Target, a phage tail assembly chaperone protein from Hyphomicrobiales: MSNKFGSLVADVAKPFRVELIDPTTEDVIRDKAGRAAYIDVWAADSDQARQYGKQKRKELNLRIKQSRNGKVEPDDAFEANIAMCAVITADWYLVDRLSREPIDVPCTPENAADLYSPSGMSWIFVQVWSEANNAANFLQKPPTTSPATPKLSSDLLPK

Starting binder, a nanobody: EVQLVESGGGLVQAGGFLRLSCELRGSKYKYYPIAWFRQAPGKEREFVAGMLMFTEYAEFVKGRFTISRDNAKSTVYLQMSSLKPEDTAIYFCARNGYGWYLSDEDDYDYWGRGTQVTVSS

Modelled complex:
Amino acid sequence: MSNKFGSLVADVAKPFRVELIDPTTEDVIRDKAGRAAYIDVWAADSDQARQYGKQKRKELNLRIKQSRNGKVEPDDAFEANIAMCAVITADWYLVDRLSREPIDVPCTPENAADLYSPSGMSWIFVQVWSEANNAANFLQKPPTTSPATPKLSSDLLPK
Amino acid sequence: EVQLVESGGGLVQAGGFLRLSCELRGSKYKYYPIAWFRQAPGKEREFVAGMLMFTEYAEFVKGRFTISRDNAKSTVYLQMSSLKPEDTAIYFCARNGYGWYLSDEDDYDYWGRGTQVTVSS
């Protein structure tokens, strides 16, 4: 479906594949066959993220209405970002860094939140969240440019 | 080994602006949380702004300072505007190791040597 703003609009229907990097080697984590570990993530401004944000605001408003003094402490912003990152996690292929064996844990919001939590040394969270917030990952890239315009040959120039 | 190199400090008149840079060297891994702290003479070092994929600002700089990041250059910037004499301090760039809270100084493993910002009236 085309839109009136063309290529200025991000492709929010397609998740971005984050190939997981081992911070100790600075290389992509791979299984024994060479297949990269990855997490597929929707944009942080996706419809999935917006729906979660709306639900969190609705919950906050309800708690304010139920409070006698109208005061409720907001959730920790860091924990809120982990929860949102879990909601926008679409799929994954996880690999143990040391054994290089696949980790067969289903990609669910609960398991994603556990994977991203502080108790797990969430070095994975920072990679996934960083790429989810990078708008360039969700925009149509320009075509590769053709070779430069052919130069005028010296054979065509007067002596 | 990881090194943080600050630049862009200097002398500026009140109401002016500066842009500080913090370059991460010694690693191609780009997913580290980075923050700015500052320390005025005779005062404790205090959090200014930080990034862990989201931004956080100390209340005293909100609306005046902006933190940004260029992962391709491994560089974090602090754009300072509407500078006041109270902003005079040594500004330090710090990298959070694996901690979760941007404003917690104890979560930062690597520190730059600092760059002096002086705001004259």

The site combines a helical surface of the target, bearing F78, F125, V126 and W129, with a loop that carries P23 and E26. The binder's CDR1 reaches from that loop to target E131, while CDR2 and CDR3 rest on the helices. Numbering is sequential along each chain and follows no antibody scheme. Every structure and binding outcome here is computed, not measured.

The first round applies L52N/M53I to CDR2, where L52 rests on target V126 and M53 on target W129 and S130. Predicted recognition of the target is about the same, and the starting design remains the incumbent, the best so far. In a shifted pose, N52 has no steady partner, while I53 lies against target F125, V126 and W129. One hydrophobic contact may be making up for another.

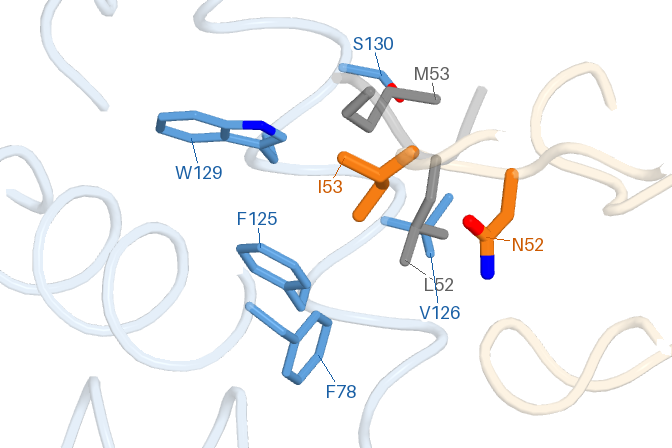
L52N/M53I near target F125, V126 and W129, with old side chains in gray, new ones in orange and target residues in blue. Only one of the repeated predictions is pictured each time, with dashes for its possible hydrogen bonds; the description keeps to bonds found in a majority of the models.

Round two is Y29F/Y31D, in CDR1. Y29 lies on target I21, P23 and E26 and hydrogen-bonds to Q127; Y31 covers target V126, Q127, S130 and E131 and hydrogen-bonds to E131. The model says the pair weakens the interface, and it is dropped. No reliable pose emerges. Phenylalanine lacks the hydroxyl, and aspartate would put a negative charge near target E131; either could be responsible.

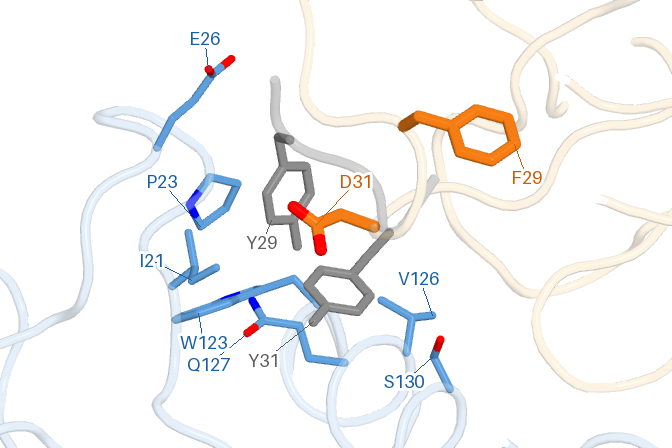
Y29F/Y31D overlaid on the earlier pose, near target P23, E26 and Q127.

Round three, K30H/Y31G, alters the same Y31 and its neighbor K30, which forms a salt bridge with target E131. With these edits in place, predicted binding falls, and the incumbent stays. The variant's placement is uncertain. A mostly neutral histidine and a glycine probably leave target E131 without either partner.

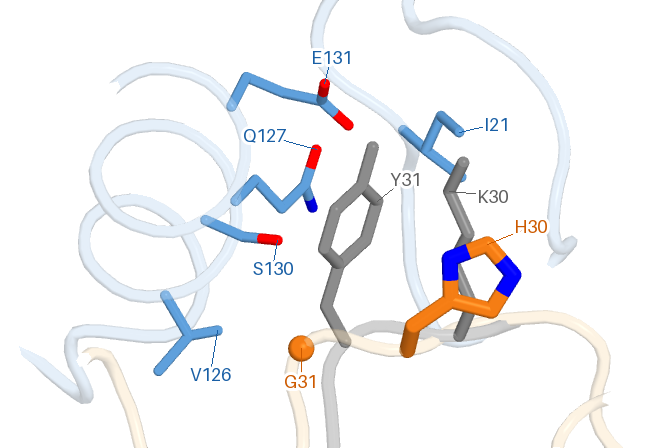
K30H/Y31G overlaid on the earlier pose, near target Q127, S130 and E131.

Round four brings Y29W/Y98R. Y29 links the target's loop to Q127, whereas Y98, in CDR3, has no lasting contact. This binder should bind less avidly than the incumbent and is set aside. The model cannot place it with confidence. Tryptophan may fit poorly where tyrosine sat, though the new arginine could also be the cause.

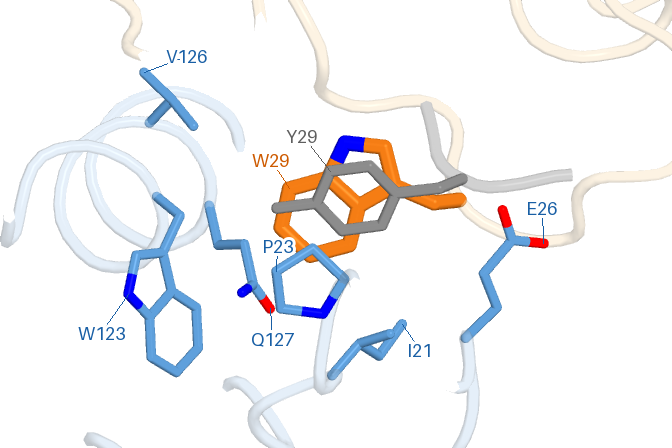
Y29W near target I21, P23, E26 and Q127.

Round five tests M53F/Y101F. M53 touches target W129 and S130, and Y101, in CDR3, only grazes target D76. In predicted binding the variant is impaired, so it is not kept. It has no dependable pose, and the old contacts do not explain why such modest changes are costly.

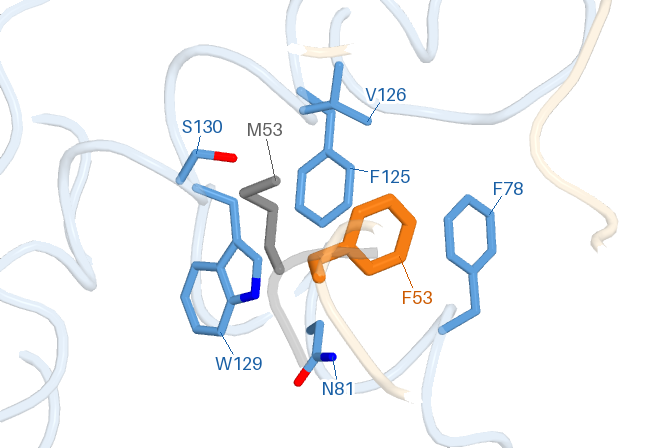
M53F near target F125, W129 and S130.

Round six, Y31H/L52Q, replaces the tyrosine bonded to target E131 and the leucine on target V126. If both edits are introduced, binding is expected to weaken, and the incumbent stands. No clear pose is found. Since a polar residue at 52 is tolerated in round one, suspicion leans toward the histidine, which may be too short to reach target E131.

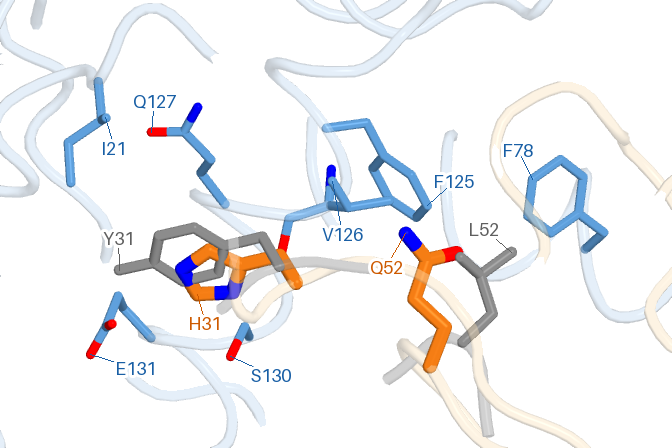
Y31H/L52Q overlaid on the earlier pose, near target V126, Q127 and E131.

Round seven is F54V/Y98D. F54, in CDR2, brushes target F78, N81 and W129, and Y98 holds no steady contact. Predicted recognition is poorer, and the pair is discarded. The complex is left unresolved, an effect that the sparse original contacts cannot account for.

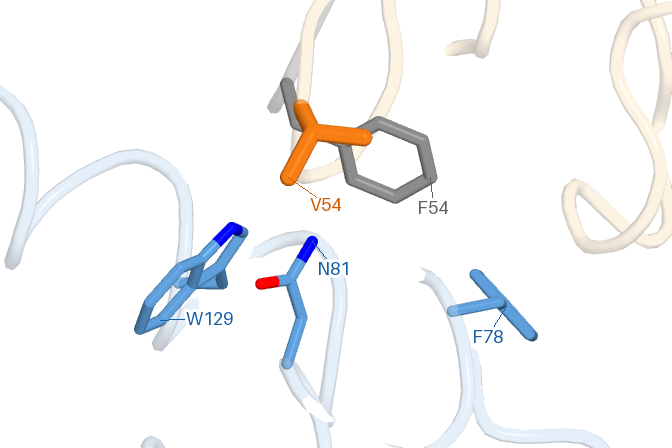
F54V overlaid on the earlier pose, near target F78, N81 and W129.

Round eight makes M53Y/W100L. M53 sits on target W129 and S130, while W100, in CDR3, spreads over target F78, I82, P118, S122 and F125. The model says the pair strengthens the interface, and this variant becomes the incumbent. The pose shifts: Y53 keeps the methionine's partners, L100 touches target F78 and S122, and the binder's Y98 now meets target P23. The smaller leucine may let the binder settle differently, or the tyrosine ring may suit target W129; the two effects cannot be separated.

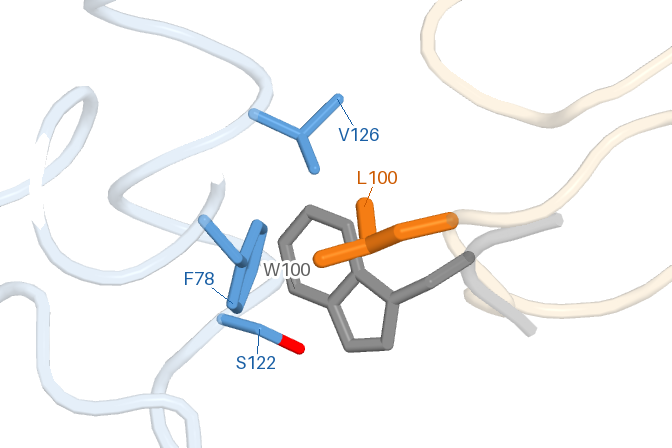
W100L near target F78, S122 and V126, with the old binder overlaid on the new pose.

Round nine, P33A/F54Y, changes a CDR1 and a CDR2 residue that make no steady contact in the incumbent. With these edits in place, predicted binding rises, and both are carried forward. The pose moves again, yet neither new residue finds a regular partner. Direct contacts do not explain the gain, which might come from altered loop shape.

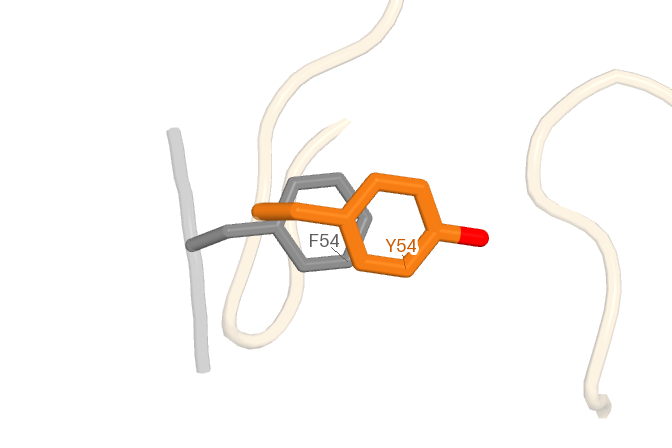
F54Y, with no target residue close enough to be drawn.

Round ten applies Y98L/L100Y to CDR3. Y98 now lies on target P23 and W123 and makes a backbone hydrogen bond with S122; L100 touches target F78, P118, S122 and F125. The variant should bind about as avidly as the incumbent, which stays. L98 retains only target P23, while Y100 covers target F78, S122, F125 and V126 and hydrogen-bonds to the S122 backbone. Losses at one position plausibly cancel gains at the other.

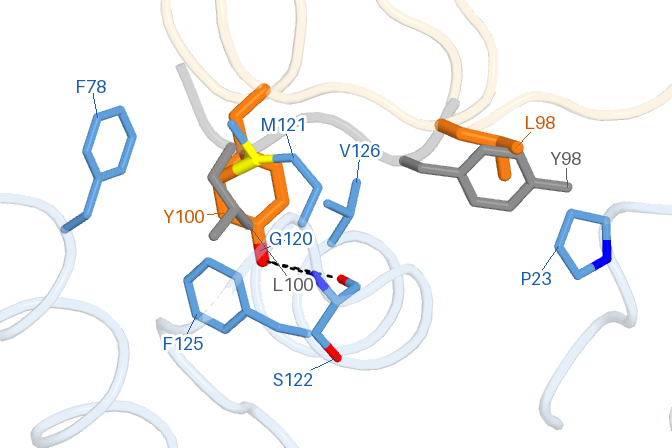
Y98L/L100Y near target P23, F78, S122 and F125.

Round eleven is Y98F/G99S, changing the tyrosine on target P23 and W123 and an adjacent glycine with no steady contact. Predicted binding is improved, and the variant takes over as incumbent. F98 keeps both packing partners, and S99 gains none. The contacts offer no clear reason, although replacing glycine could stiffen CDR3.

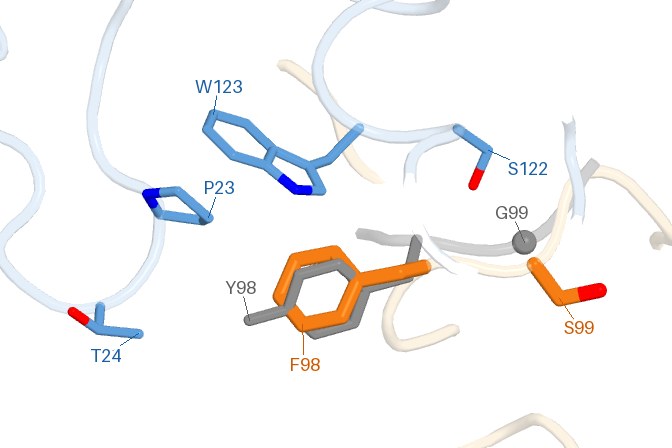
Y98F/G99S near target P23, T24, S122 and W123.

Round twelve tries Y31F/Y53R. Y31 lies on target Q127, S130 and E131, still hydrogen-bonded to E131, and Y53 rests on target F125 and W129. If these edits are made, binding is predicted to weaken sharply, so neither is kept. No trustworthy pose remains. Phenylalanine cannot supply the side-chain hydrogen bond, and arginine brings charge to a hydrophobic patch; both may contribute.

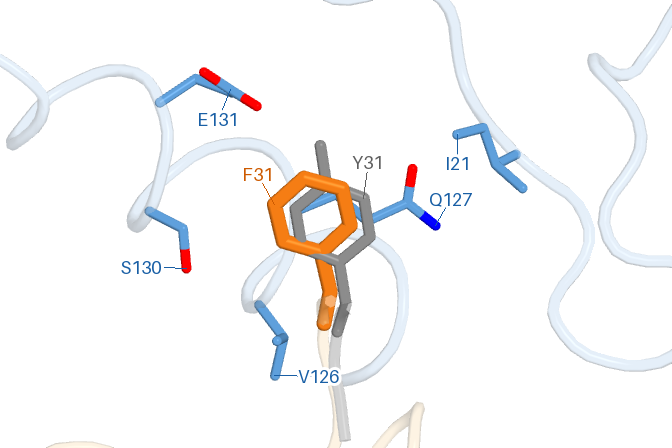
Y31F near target Q127, S130 and E131.

In round thirteen, S27H/Y101V, the CDR1 serine being replaced hydrogen-bonds to target E26, and the tyrosine by now hydrogen-bonds to target D75 and leans on F78. Predicted recognition is far poorer, and the incumbent is retained. The model settles on no firm pose. Each edit removes a hydroxyl facing an acidic target residue, a likely cost.

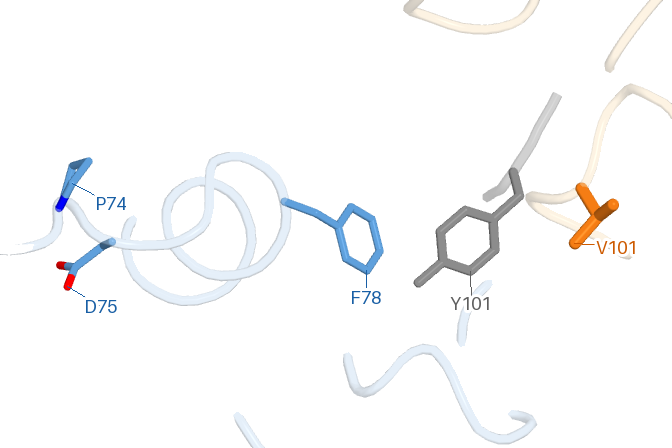
Y101V near target P74, D75 and F78.

Round fourteen, Y32P/G97V, alters residues in CDR1 and CDR3 that have no steady hold on the target. The model says the interface strengthens, making this the new incumbent. P32 remains without a partner, but V97 sits against target P23, and the binder's R95 gains a salt bridge to target E26. Meanwhile K30 loses its bridge to target E131, and F98 leaves target W123. A closer fit to the target's loop may outweigh those losses, and both new residues could restrain the binder's backbone.

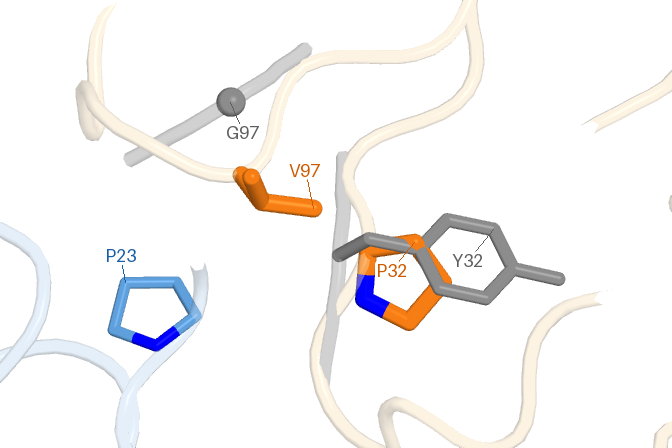
Y32P/G97V near target P23, with the old binder overlaid on the new pose.

Round fifteen makes Y54F/V97G. Y54 now touches target F78 along with L157 and K159 in the target's C-terminal tail, and V97 rests on target P23. With these edits in place, predicted binding falls steeply, and they are rejected. F54 keeps only target F78, and G97 merely skims target W123. Losing the tail and P23 contacts together probably explains the drop, though their shares are unknown.

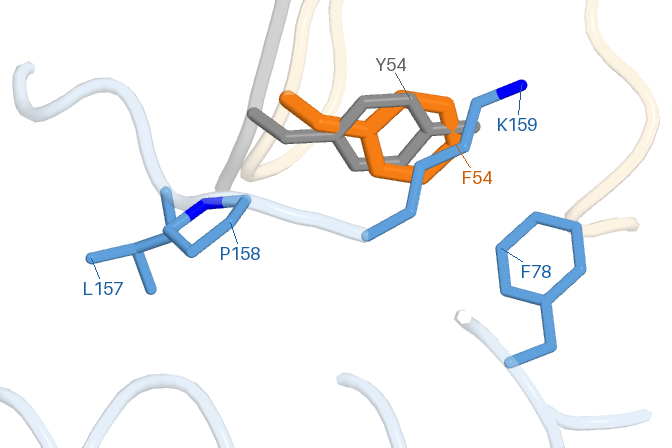
Y54F near target F78, L157, P158 and K159.

Round sixteen, Y31L/Y54D, replaces the tyrosine bonded to target E131 and the one between target F78 and the tail. This binder should bind far less avidly than the incumbent, which stays. Its pose is indeterminate. Leucine has no side-chain hydrogen bond to offer, and aspartate seems a poor match for target F78 and L157, even with K159 nearby.

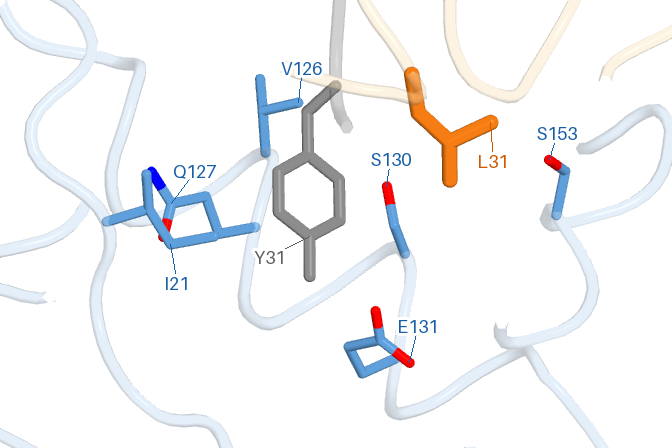
Y31L overlaid on the earlier pose, near target Q127, S130 and E131.

The best design overall comes from round fourteen and carries Y32P/P33A/M53Y/F54Y/G97V/Y98F/G99S/W100L. Its interface is modelled with confidence, and it is predicted to bind far better than the start.

Its sequence: EVQLVESGGGLVQAGGFLRLSCELRGSKYKYPAIAWFRQAPGKEREFVAGMLYYTEYAEFVKGRFTISRDNAKSTVYLQMSSLKPEDTAIYFCARNVFSLYLSDEDDYDYWGRGTQVTVSS

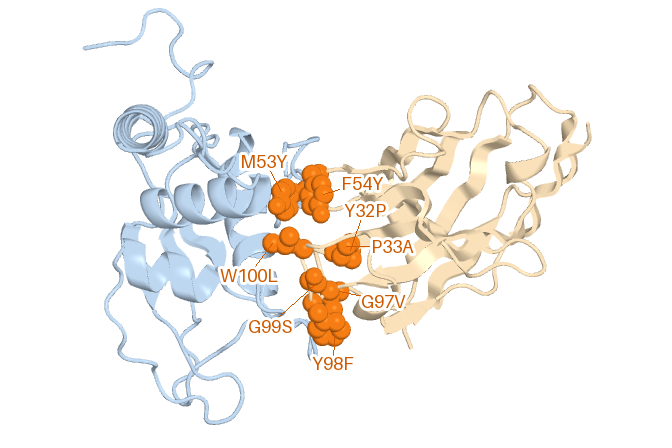
The whole final complex, with the target in pale blue, the binder in pale orange and side chains that differ from the start as orange spheres.

For this target, the predictions favor a CDR1 that combines rings with hydrogen bonding: Y29 spanning target P23, E26 and Q127, and Y31 engaging target E131. Target E26 is well served by the binder's S27 and R95. The hydrophobic helical surface suits tyrosines at binder positions 53 and 54, which also reach the target's tail, with leucine or possibly tyrosine at 100 and Y101 against target F78. Near target P23 and T24, the favored side chains are nonpolar, valine at 97 and phenylalanine at 98. Position 52 appears more forgiving, and the best design does without the salt bridge from K30.

The changes to avoid are replacing the binder's Y29 or Y31, putting charge at 53, 54 or 98, and removing the hydroxyls at 27, 54 and 101. Because every edit is tested with a partner, these preferences are inferences from pairs. The most consistent concerns Y31, since every variant lacking it is predicted to bind worse.